Designing a nanobody against a bacterial cupin

An arginine on a strand of the target, a bacterial cupin type-2 domain-containing protein, is the landmark of this site: the starting nanobody meets it with both an aromatic ring and a negative charge.

The target's sequence is MPHVFTAAHAARLPSMSGRISVDIFRHGSLDVRWYAPFGMDNQTPHDRDEVYVVASGEGHFRCEGELTPCRAGDLIFAPAGSEHRFEDFSADFGAWMILCGPKGGEAP

The starting nanobody is QVQLVESGGGLVRTGGSLRLSCAASGSSSYFVLFKWYRQAPGLQREWIATIFQFDGADYASSVEGRFTGSRENEETVYLYLNNLEPEDTAVYYCEVLDFSEGEYYWGQGTQVTVSS

A model of the two together, with the target as the first chain:
């Protein structure tokens, strides 16, 4: 049976030093986390394709130099190996972070 | 109230094996992941493994290949310690993330002693 993971519960999880996210669950190649940078978003590229779903607040998503505004309800795709981070986000900003698929990304 | 109990520690010779267990209990709790740490005498507590709700585990480089974690069910995990060395002597701690409370809970630890 599927479990419901609420953003309200996820937002209460403490951020971890040296990490930008809190682990939630893994199942096969599916890796679900909650975006929770400790201080600032200093992440380096991930080797798998990545999706963010903004659950609350507003911010800006930088990917490969391009900056795009985002807000609750938006879905963001960051391909494997891309340089990306959130910037200038509101105090209530929260997002699900999902990595999926093979190392190096999906082959065409 | 969440309670977390480690067990399975003991005295073993170099090259030996142990199975540690960690059992969490508490009404209406939602345990999404377990972590294993260890603390050798005079050193800081060291993360060694994370065991996720469905499958999968991460390991510190110091134990990868020798230690294997597994999840029995939502409330119980194991850590298999193989090819033990005197440097593995430590108190081993379990930590659980209760998602519904947004809290981590610790156990009292279980002693592992590896003799030469």
């Amino acid at each position: 049976m599927p479990h419901v993971f609420t953003a309200a519960h996820a937002a209460r999880l403490p951020s971890m030093s040296g990490r930008i996210s809190v682990d939630i669950f893994r199942h096969g190649s599916l890796d679900v986390r909650w975006y929770a940078p400790f201080g600032m978003d200093n992440q380096t590229p991930h080797d798998r394709d990545e999706v963010y779903v903004v659950a609350s607040g507003e911010g800006h998503f930088r990917c490969e130099g391009e900056l795009t505004p985002c807000r609750a309800g938006d879905l963001i795709f960051a391909p494997a190996g891309s340089e990306h981070r959130f910037e200038d986000f509101s105090a209530d900003f929260g997002a699900w972070m999902i990595l999926c698929g093979p190392k190096g990304g999906e082959a065409p | 109230q969440v309670q977390l109990v480690e067990s399975g520690g003991g005295l073993v010779r170099t090259g030996g094996s142990l199975r540690l267990s960690c059992a969490a209990s508490g009404s209406s709790s939602y345990f999404v992941l377990f972590k294993w740490y260890r603390q050798a005498p005079g050193l800081q507590r060291e993360w060694i493994a994370t065991i996720f709700q469905f499958d999968g585990a991460d390991y510190a480089s110091s134990v990868e290949g020798r230690f294997t974690g597994s999840r029995e069910n939502e409330e119980t995990v194991y850590l298999y310690l193989n090819n033990l060395e005197p440097e593995d002597t430590a108190v081993y701690y379990c930590e659980v993330l209760d998602f519904s409370e947004g809290e981590y809970y610790w156990g009292q630890g279980t002693q592992v002693t590896v003799s030469s």

Every structure and outcome here is a computed prediction, with no affinity ever measured. Numbering is sequential along each chain; residues named here up to 28 are the target's, and those from 30 onward are the binder's. Each trial alters the running best, and only an improvement is carried forward.

Would you expect phenylalanine in place of Tyr30, glycine in place of Phe54, arginine in place of Glu101 and alanine in place of Gly102 to help? Tyr30 rests on target Phe5 and Phe54 on Phe25 and His27, while the other two graze Arg12. No, predicted engagement seems unaffected. No reliable pose emerges to explain why.

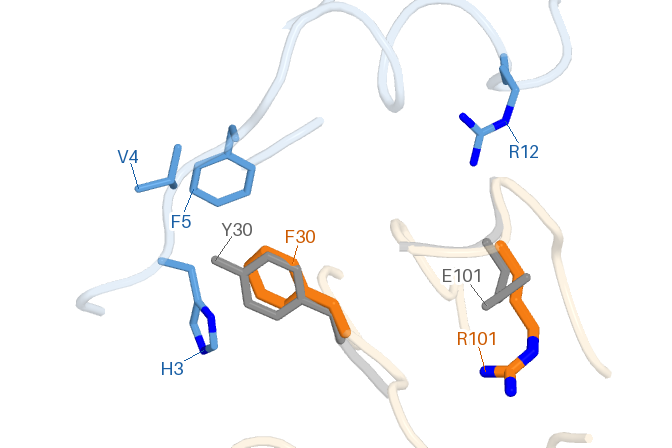
Phenylalanine in place of Tyr30 and arginine in place of Glu101 near target Phe5 and Arg12, with old side chains gray, new ones orange and target residues blue. In every panel, a dashed line is a polar contact in that particular model; the text counts only contacts that most of the models share.

Is threonine in place of Tyr30, the CDR1 ring on target Phe5, a gain, loss or wash? A predicted wash. Threonine leans on Pro2 instead, suggesting that the ring is dispensable at this stage.

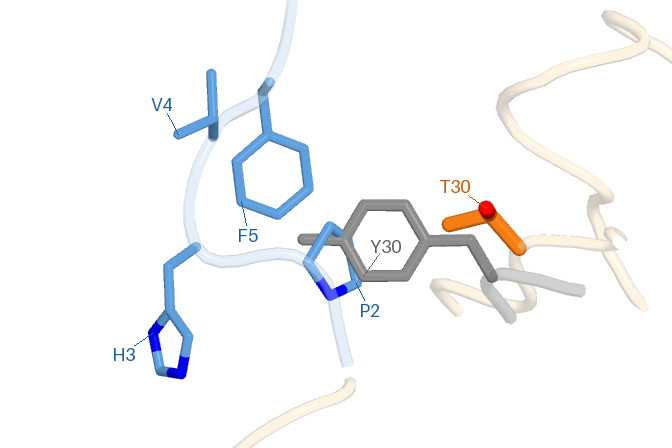
Threonine in place of Tyr30, near target Pro2 and Phe5.

True or false: serine in place of Val32, tyrosine in place of Phe52, arginine in place of Ala57 and asparagine in place of Leu97 strengthen binding? Phe52 lies against target Asp23 and Arg26, Leu97 meets Leu13, and the others make only glancing contact. False; predicted binding gets weaker. The pose is uncertain, though making two hydrophobic positions polar may contribute.

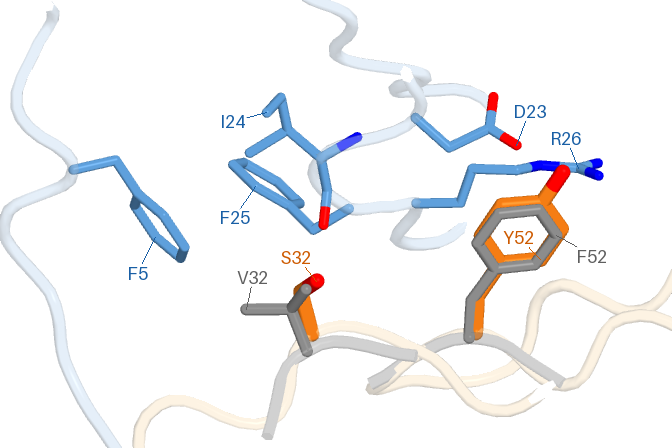
Tyrosine in place of Phe52 and serine in place of Val32, near target Asp23, Ile24 and Arg26.

Would leucine in place of Gln53, a CDR2 residue that brushes target Phe5 and Phe25, help the binder engage? Yes, it is predicted to help, and it joins the running best. Leucine settles against Phe25, whose ring probably suits a hydrocarbon neighbor better than a polar amide.

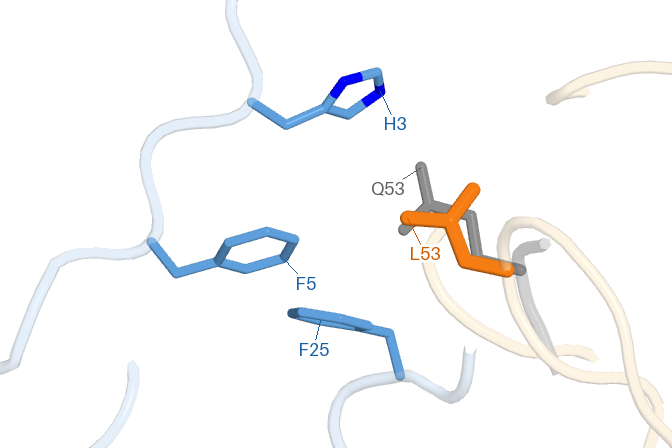
Leucine in place of Gln53, near target Phe5 and Phe25.

A quick check on tyrosine in place of Asp55 and lysine in place of Phe99: gain, loss or wash? Asp55 hydrogen-bonds to target His27 and the Gly28 backbone; Phe99 nestles among Phe5, His9, Ala10, Leu13 and Ile24. A large predicted loss. No dependable pose remains. A charge in that mostly greasy pocket is a plausible cause, but so is losing the aspartate's bonds.

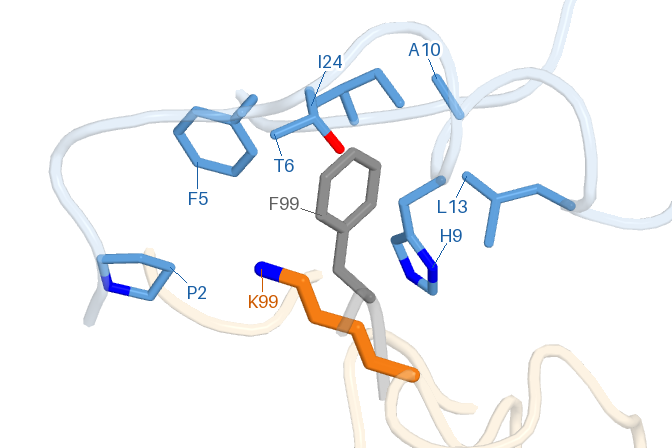
Lysine in place of Phe99, near target Phe5, Leu13 and Ile24.

Is it true that alanine in place of Gly102, which skims target Arg12 and Leu13 from CDR3, strengthens binding? No; computed binding is essentially unchanged. Alanine sits more snugly against both residues, apparently too small a benefit to register.

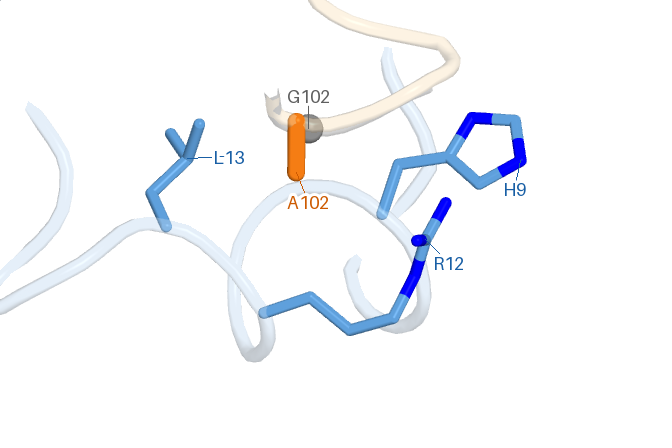
Alanine in place of Gly102, near target Arg12 and Leu13.

Would you expect help from isoleucine in place of Val32, which only just reaches target Phe5 and Ile24? Yes, predicted engagement improves, and the substitution stays. Isoleucine presses on Ile24, although Phe54 loses contact with target His27. The extra carbon probably closes a small hydrophobic gap.

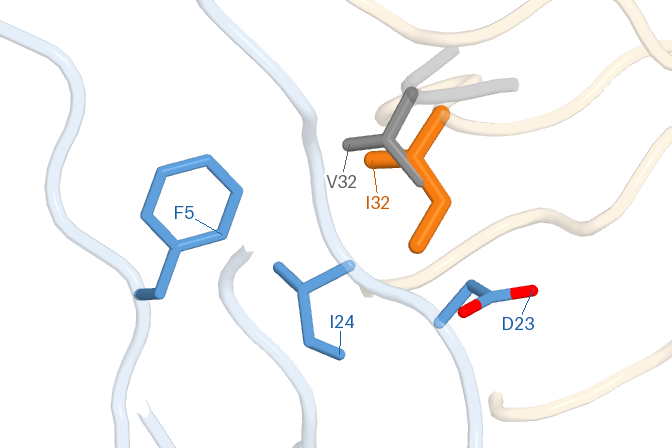
Isoleucine in place of Val32, near target Phe5 and Ile24.

Are asparagine in place of Leu33 and tyrosine in place of Ser100 a gain, loss or wash? Leu33 rests on target Asp23, and the Ser100 backbone hydrogen-bonds to Arg12. A predicted gain, so both are kept. Asn33 bonds to the Asp23 backbone, Tyr100 lies on His9, and Leu53 gains a backbone-to-backbone hydrogen bond with Arg26. Better pairing with the target's strand, the new ring contact, or both could be responsible.

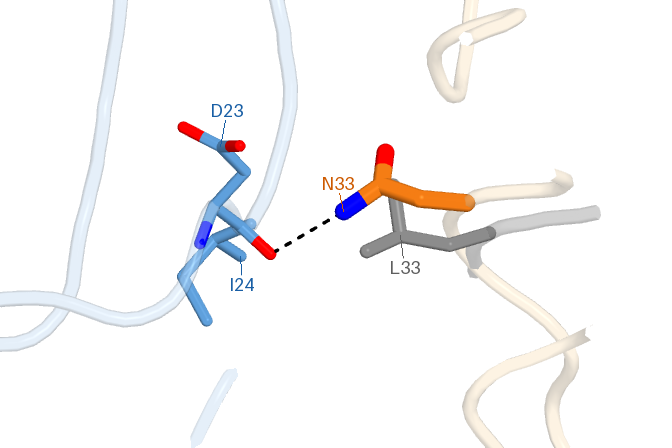
Asparagine in place of Leu33, near target Asp23 and Ile24.

True or false: phenylalanine in place of Leu97 and valine in place of Tyr104 strengthen binding? These CDR3 residues cover target Leu13 and Pro14, respectively. False; predicted binding gets much weaker. Both contacts persist and Phe97 also reaches Pro14, but Ile32 leaves Ile24 and Tyr30 trades His3 for Pro2. Redistributing bulk in CDR3 may unseat CDR1.

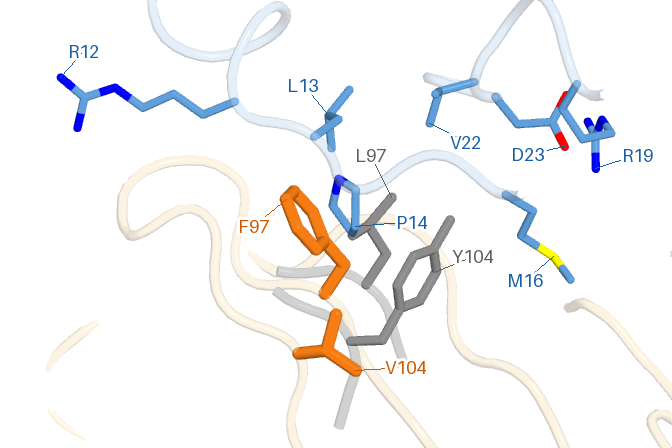
Phenylalanine in place of Leu97 and valine in place of Tyr104, near target Leu13 and Pro14.

Would leucine in place of Tyr100 and isoleucine in place of Gly102 help? The tyrosine covers target His9, while the glycine grazes Arg12, Leu13 and Pro14. No, the pair is expected to hinder engagement. Leu100 keeps His9 and Ile102 meets His9, Arg12 and Leu13, yet Tyr30 loses His3 and Phe5. Added contact in one loop may come at another's expense.

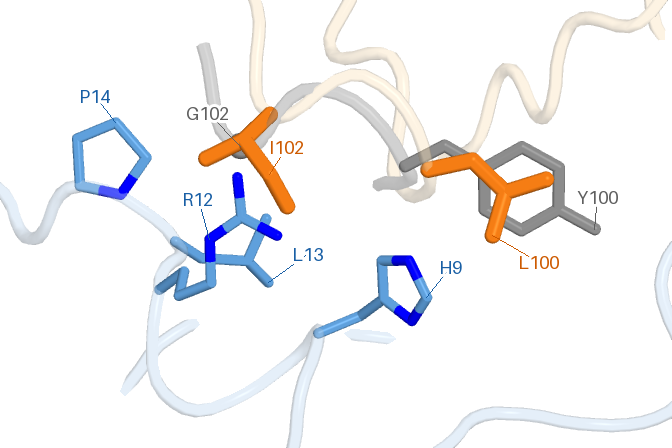
Isoleucine in place of Gly102 and leucine in place of Tyr100, near target His9, Arg12 and Leu13.

What about serine in place of Gly56, a CDR2 residue with no lasting target contact: gain, loss or wash? A predicted loss. Serine touches Arg26 and hydrogen-bonds to its backbone, but Leu53 leaves Phe5 and Tyr30 shifts from His3 to Met1 and Pro2. Glycine may allow a loop shape worth more than the added bond.

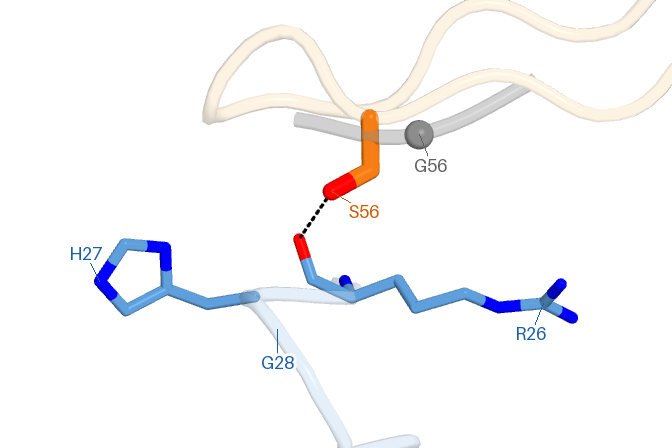
Serine in place of Gly56, near target Arg26, His27 and Gly28.

True or false: tyrosine in place of Phe52, the ring against target Asp23 and Arg26, strengthens binding by itself? False; modelled binding hardly changes. Tyrosine keeps both contacts and adds a hydrogen bond to Arg26, perhaps offset by Tyr30 no longer resting on His3.

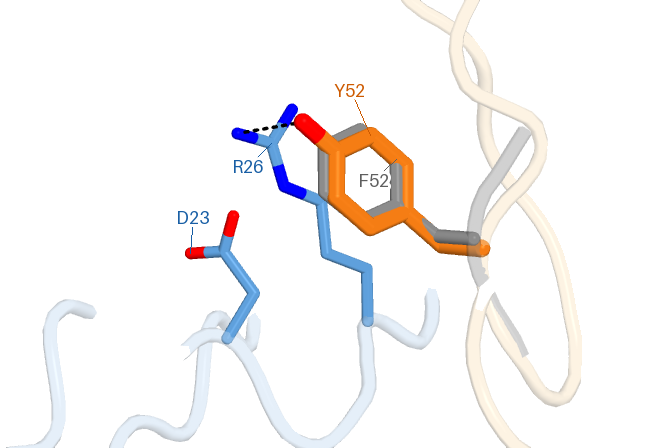
Tyrosine in place of Phe52, near target Asp23 and Arg26.

Would tyrosine in place of Phe52 help alongside glycine in place of Phe54, arginine in place of Glu101 and alanine in place of Gly102? Phe52 still meets target Asp23 and Arg26, Phe54 now touches His3 and Phe25, and the CDR3 pair makes little contact. Yes, the set is predicted to help, and all four enter the running best.

Tyr52 hydrogen-bonds to Arg26, the Arg101 backbone bonds to Arg12, and Ala102 fits against Arg12 and Leu13. Gly54 makes little contact, while Leu53 gains Met1 and Asp55 loses its bond to His27. Each substitution has appeared in an earlier neutral trial, so the benefit seems to depend on the combination or its surroundings.

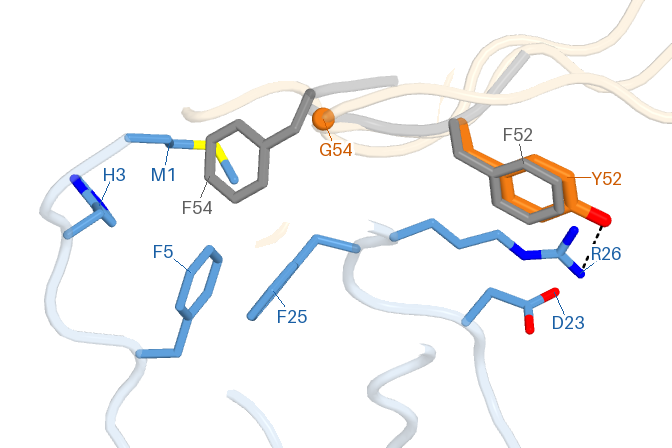
Tyrosine in place of Phe52 and glycine in place of Phe54, near target Asp23, Phe25 and Arg26.

Is glutamine in place of Gly54, which merely brushes target Met1 and Arg26, a gain, loss or wash? A large computed loss. Glutamine reaches Arg26 and His27, but Tyr52 loses Asp23, and Leu53 loses both Phe5 and its backbone bond with Arg26. Although earlier designs accommodate phenylalanine here, this version of the loop may rely on glycine's flexibility.

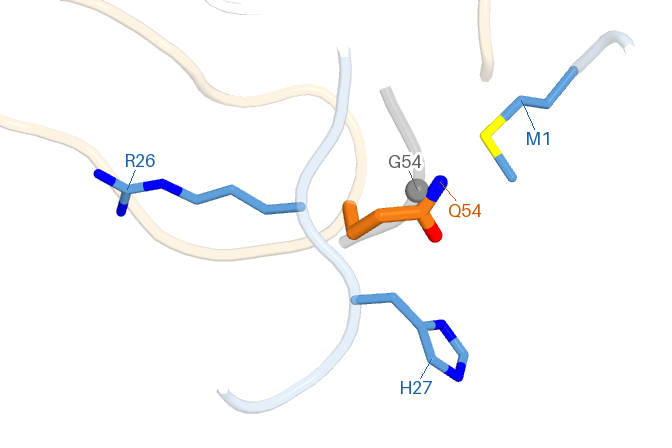
Glutamine in place of Gly54, near target Met1, Arg26 and His27.

True or false: glutamate in place of Tyr52, which lies on target Asp23 and bonds to Arg26, strengthens binding? False; predicted binding gets far weaker. Glutamate forms a salt bridge with Arg26, but Asn33 loses its hold on Asp23 and Leu53 leaves Met1. A ring probably suits both charged neighbors, whereas a carboxylate attracts one and may repel the other.

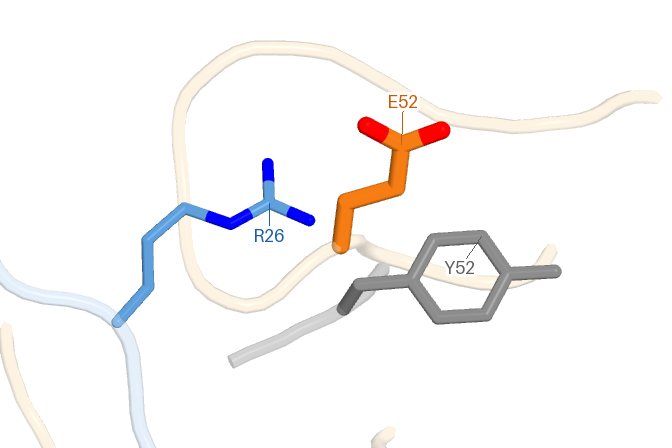
Glutamate in place of Tyr52 near target Arg26, with the old binder laid onto the new pose.

Would you expect glycine in place of Asn33, which touches target Asp23 and bonds to its backbone, to help? No, it is predicted to hinder engagement. Glycine holds no steady contact, which suggests that the asparagine's amide is a useful anchor to the strand.

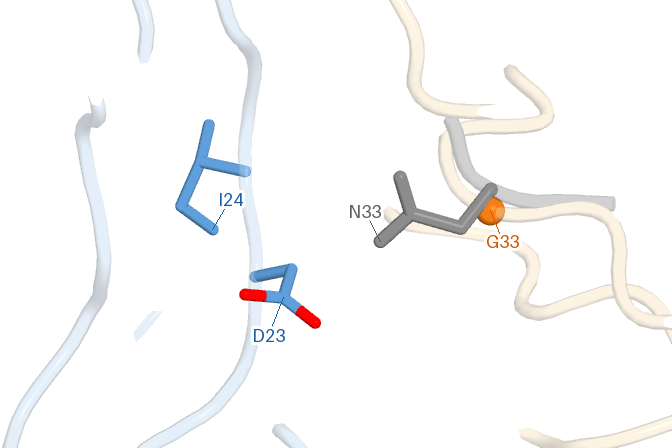
Glycine in place of Asn33, near target Asp23 and Ile24.

Do histidine in place of Tyr30, tryptophan in place of Leu53, tyrosine in place of Asp55 and phenylalanine in place of Ala102 make a gain, loss or wash? Between them, the old residues contact the target's N-terminal stretch, Arg12, Leu13, and Phe25 through Gly28. A large predicted loss. The binder cannot be placed with confidence; crowding by three larger rings is plausible, but none can be singled out.

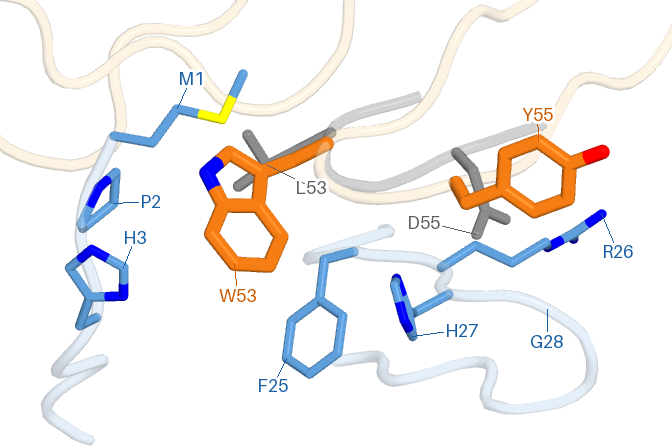
Tryptophan in place of Leu53 and tyrosine in place of Asp55, near target Phe25, Arg26 and His27.

Is it true that methionine in place of Leu53 and asparagine in place of Tyr100 strengthen binding? Leu53 touches target Met1, Phe5 and Phe25, and Tyr100 covers His9. No; computed binding gets much weaker. Those contacts survive, and Asn100 even adds a hydrogen bond to His9, so the contacts do not explain the drop.

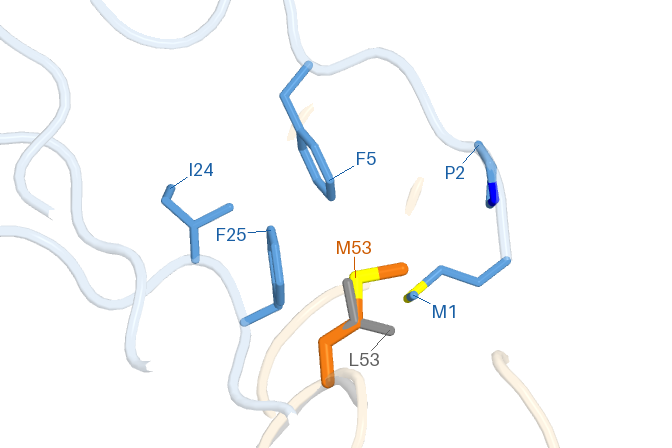
Methionine in place of Leu53, near target Met1, Phe5 and Phe25.

Would glutamine in place of Tyr100, which rests on target His9 and bonds through its backbone to Arg12, help? No, it is expected to hinder engagement. Glutamine keeps both interactions and adds a hydrogen bond to His9. Since the leucine and asparagine variants also fall behind, albeit with companion substitutions, His9 may prefer a broad aromatic face.

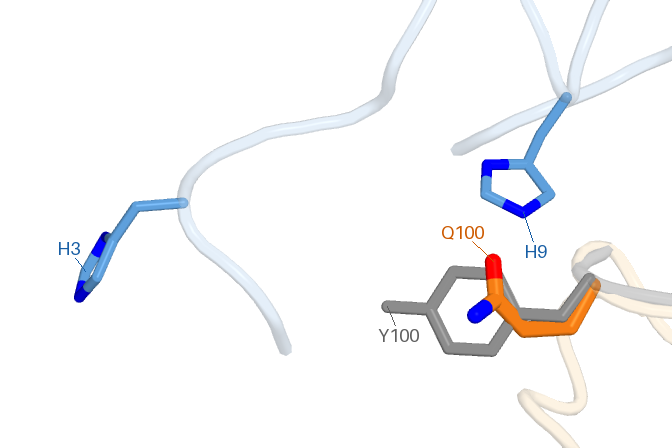
Glutamine in place of Tyr100, near target His3 and His9.

The best design overall, predicted to bind far better than the start, carries Ile32, Asn33, Tyr52, Leu53, Gly54, Tyr100, Arg101 and Ala102.

Its sequence is QVQLVESGGGLVRTGGSLRLSCAASGSSSYFINFKWYRQAPGLQREWIATIYLGDGADYASSVEGRFTGSRENEETVYLYLNNLEPEDTAVYYCEVLDFYRAEYYWGQGTQVTVSS

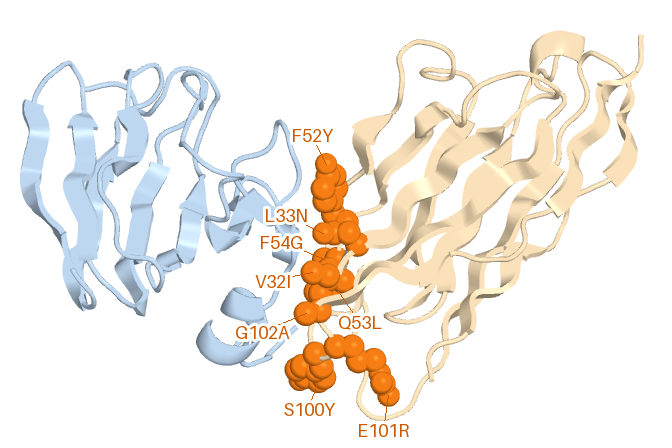
The whole final complex, with the target pale blue, the binder pale orange and side chains that differ from the start as orange spheres.

For this target, the predictions favor hydrophobic contact beside a hydrogen-bonded strand. In CDR3, that means Phe99 among target Phe5, Leu13 and Ile24, an aromatic ring at 100 against His9, and Leu97 and Tyr104 over Leu13 and Pro14. In CDR1, they favor isoleucine at 32 for target Ile24 and an amide at 33 for the Asp23 backbone. In CDR2, they favor a ring at 52 and the salt-bridging Asp58 around target Arg26, leucine at 53 on Phe25, Asp55 by His27 and Gly28, and glycines at 54 and 56.

The predictions disfavor an acid at 52, a stripped side chain at 33 and amides at 100. Less certainly, because those substitutions come in groups, they disfavor a charge at 99 and extra bulk at 53, 55, 97 or 102. Throughout, they favor keeping all three loops seated over adding a bond that costs contacts elsewhere.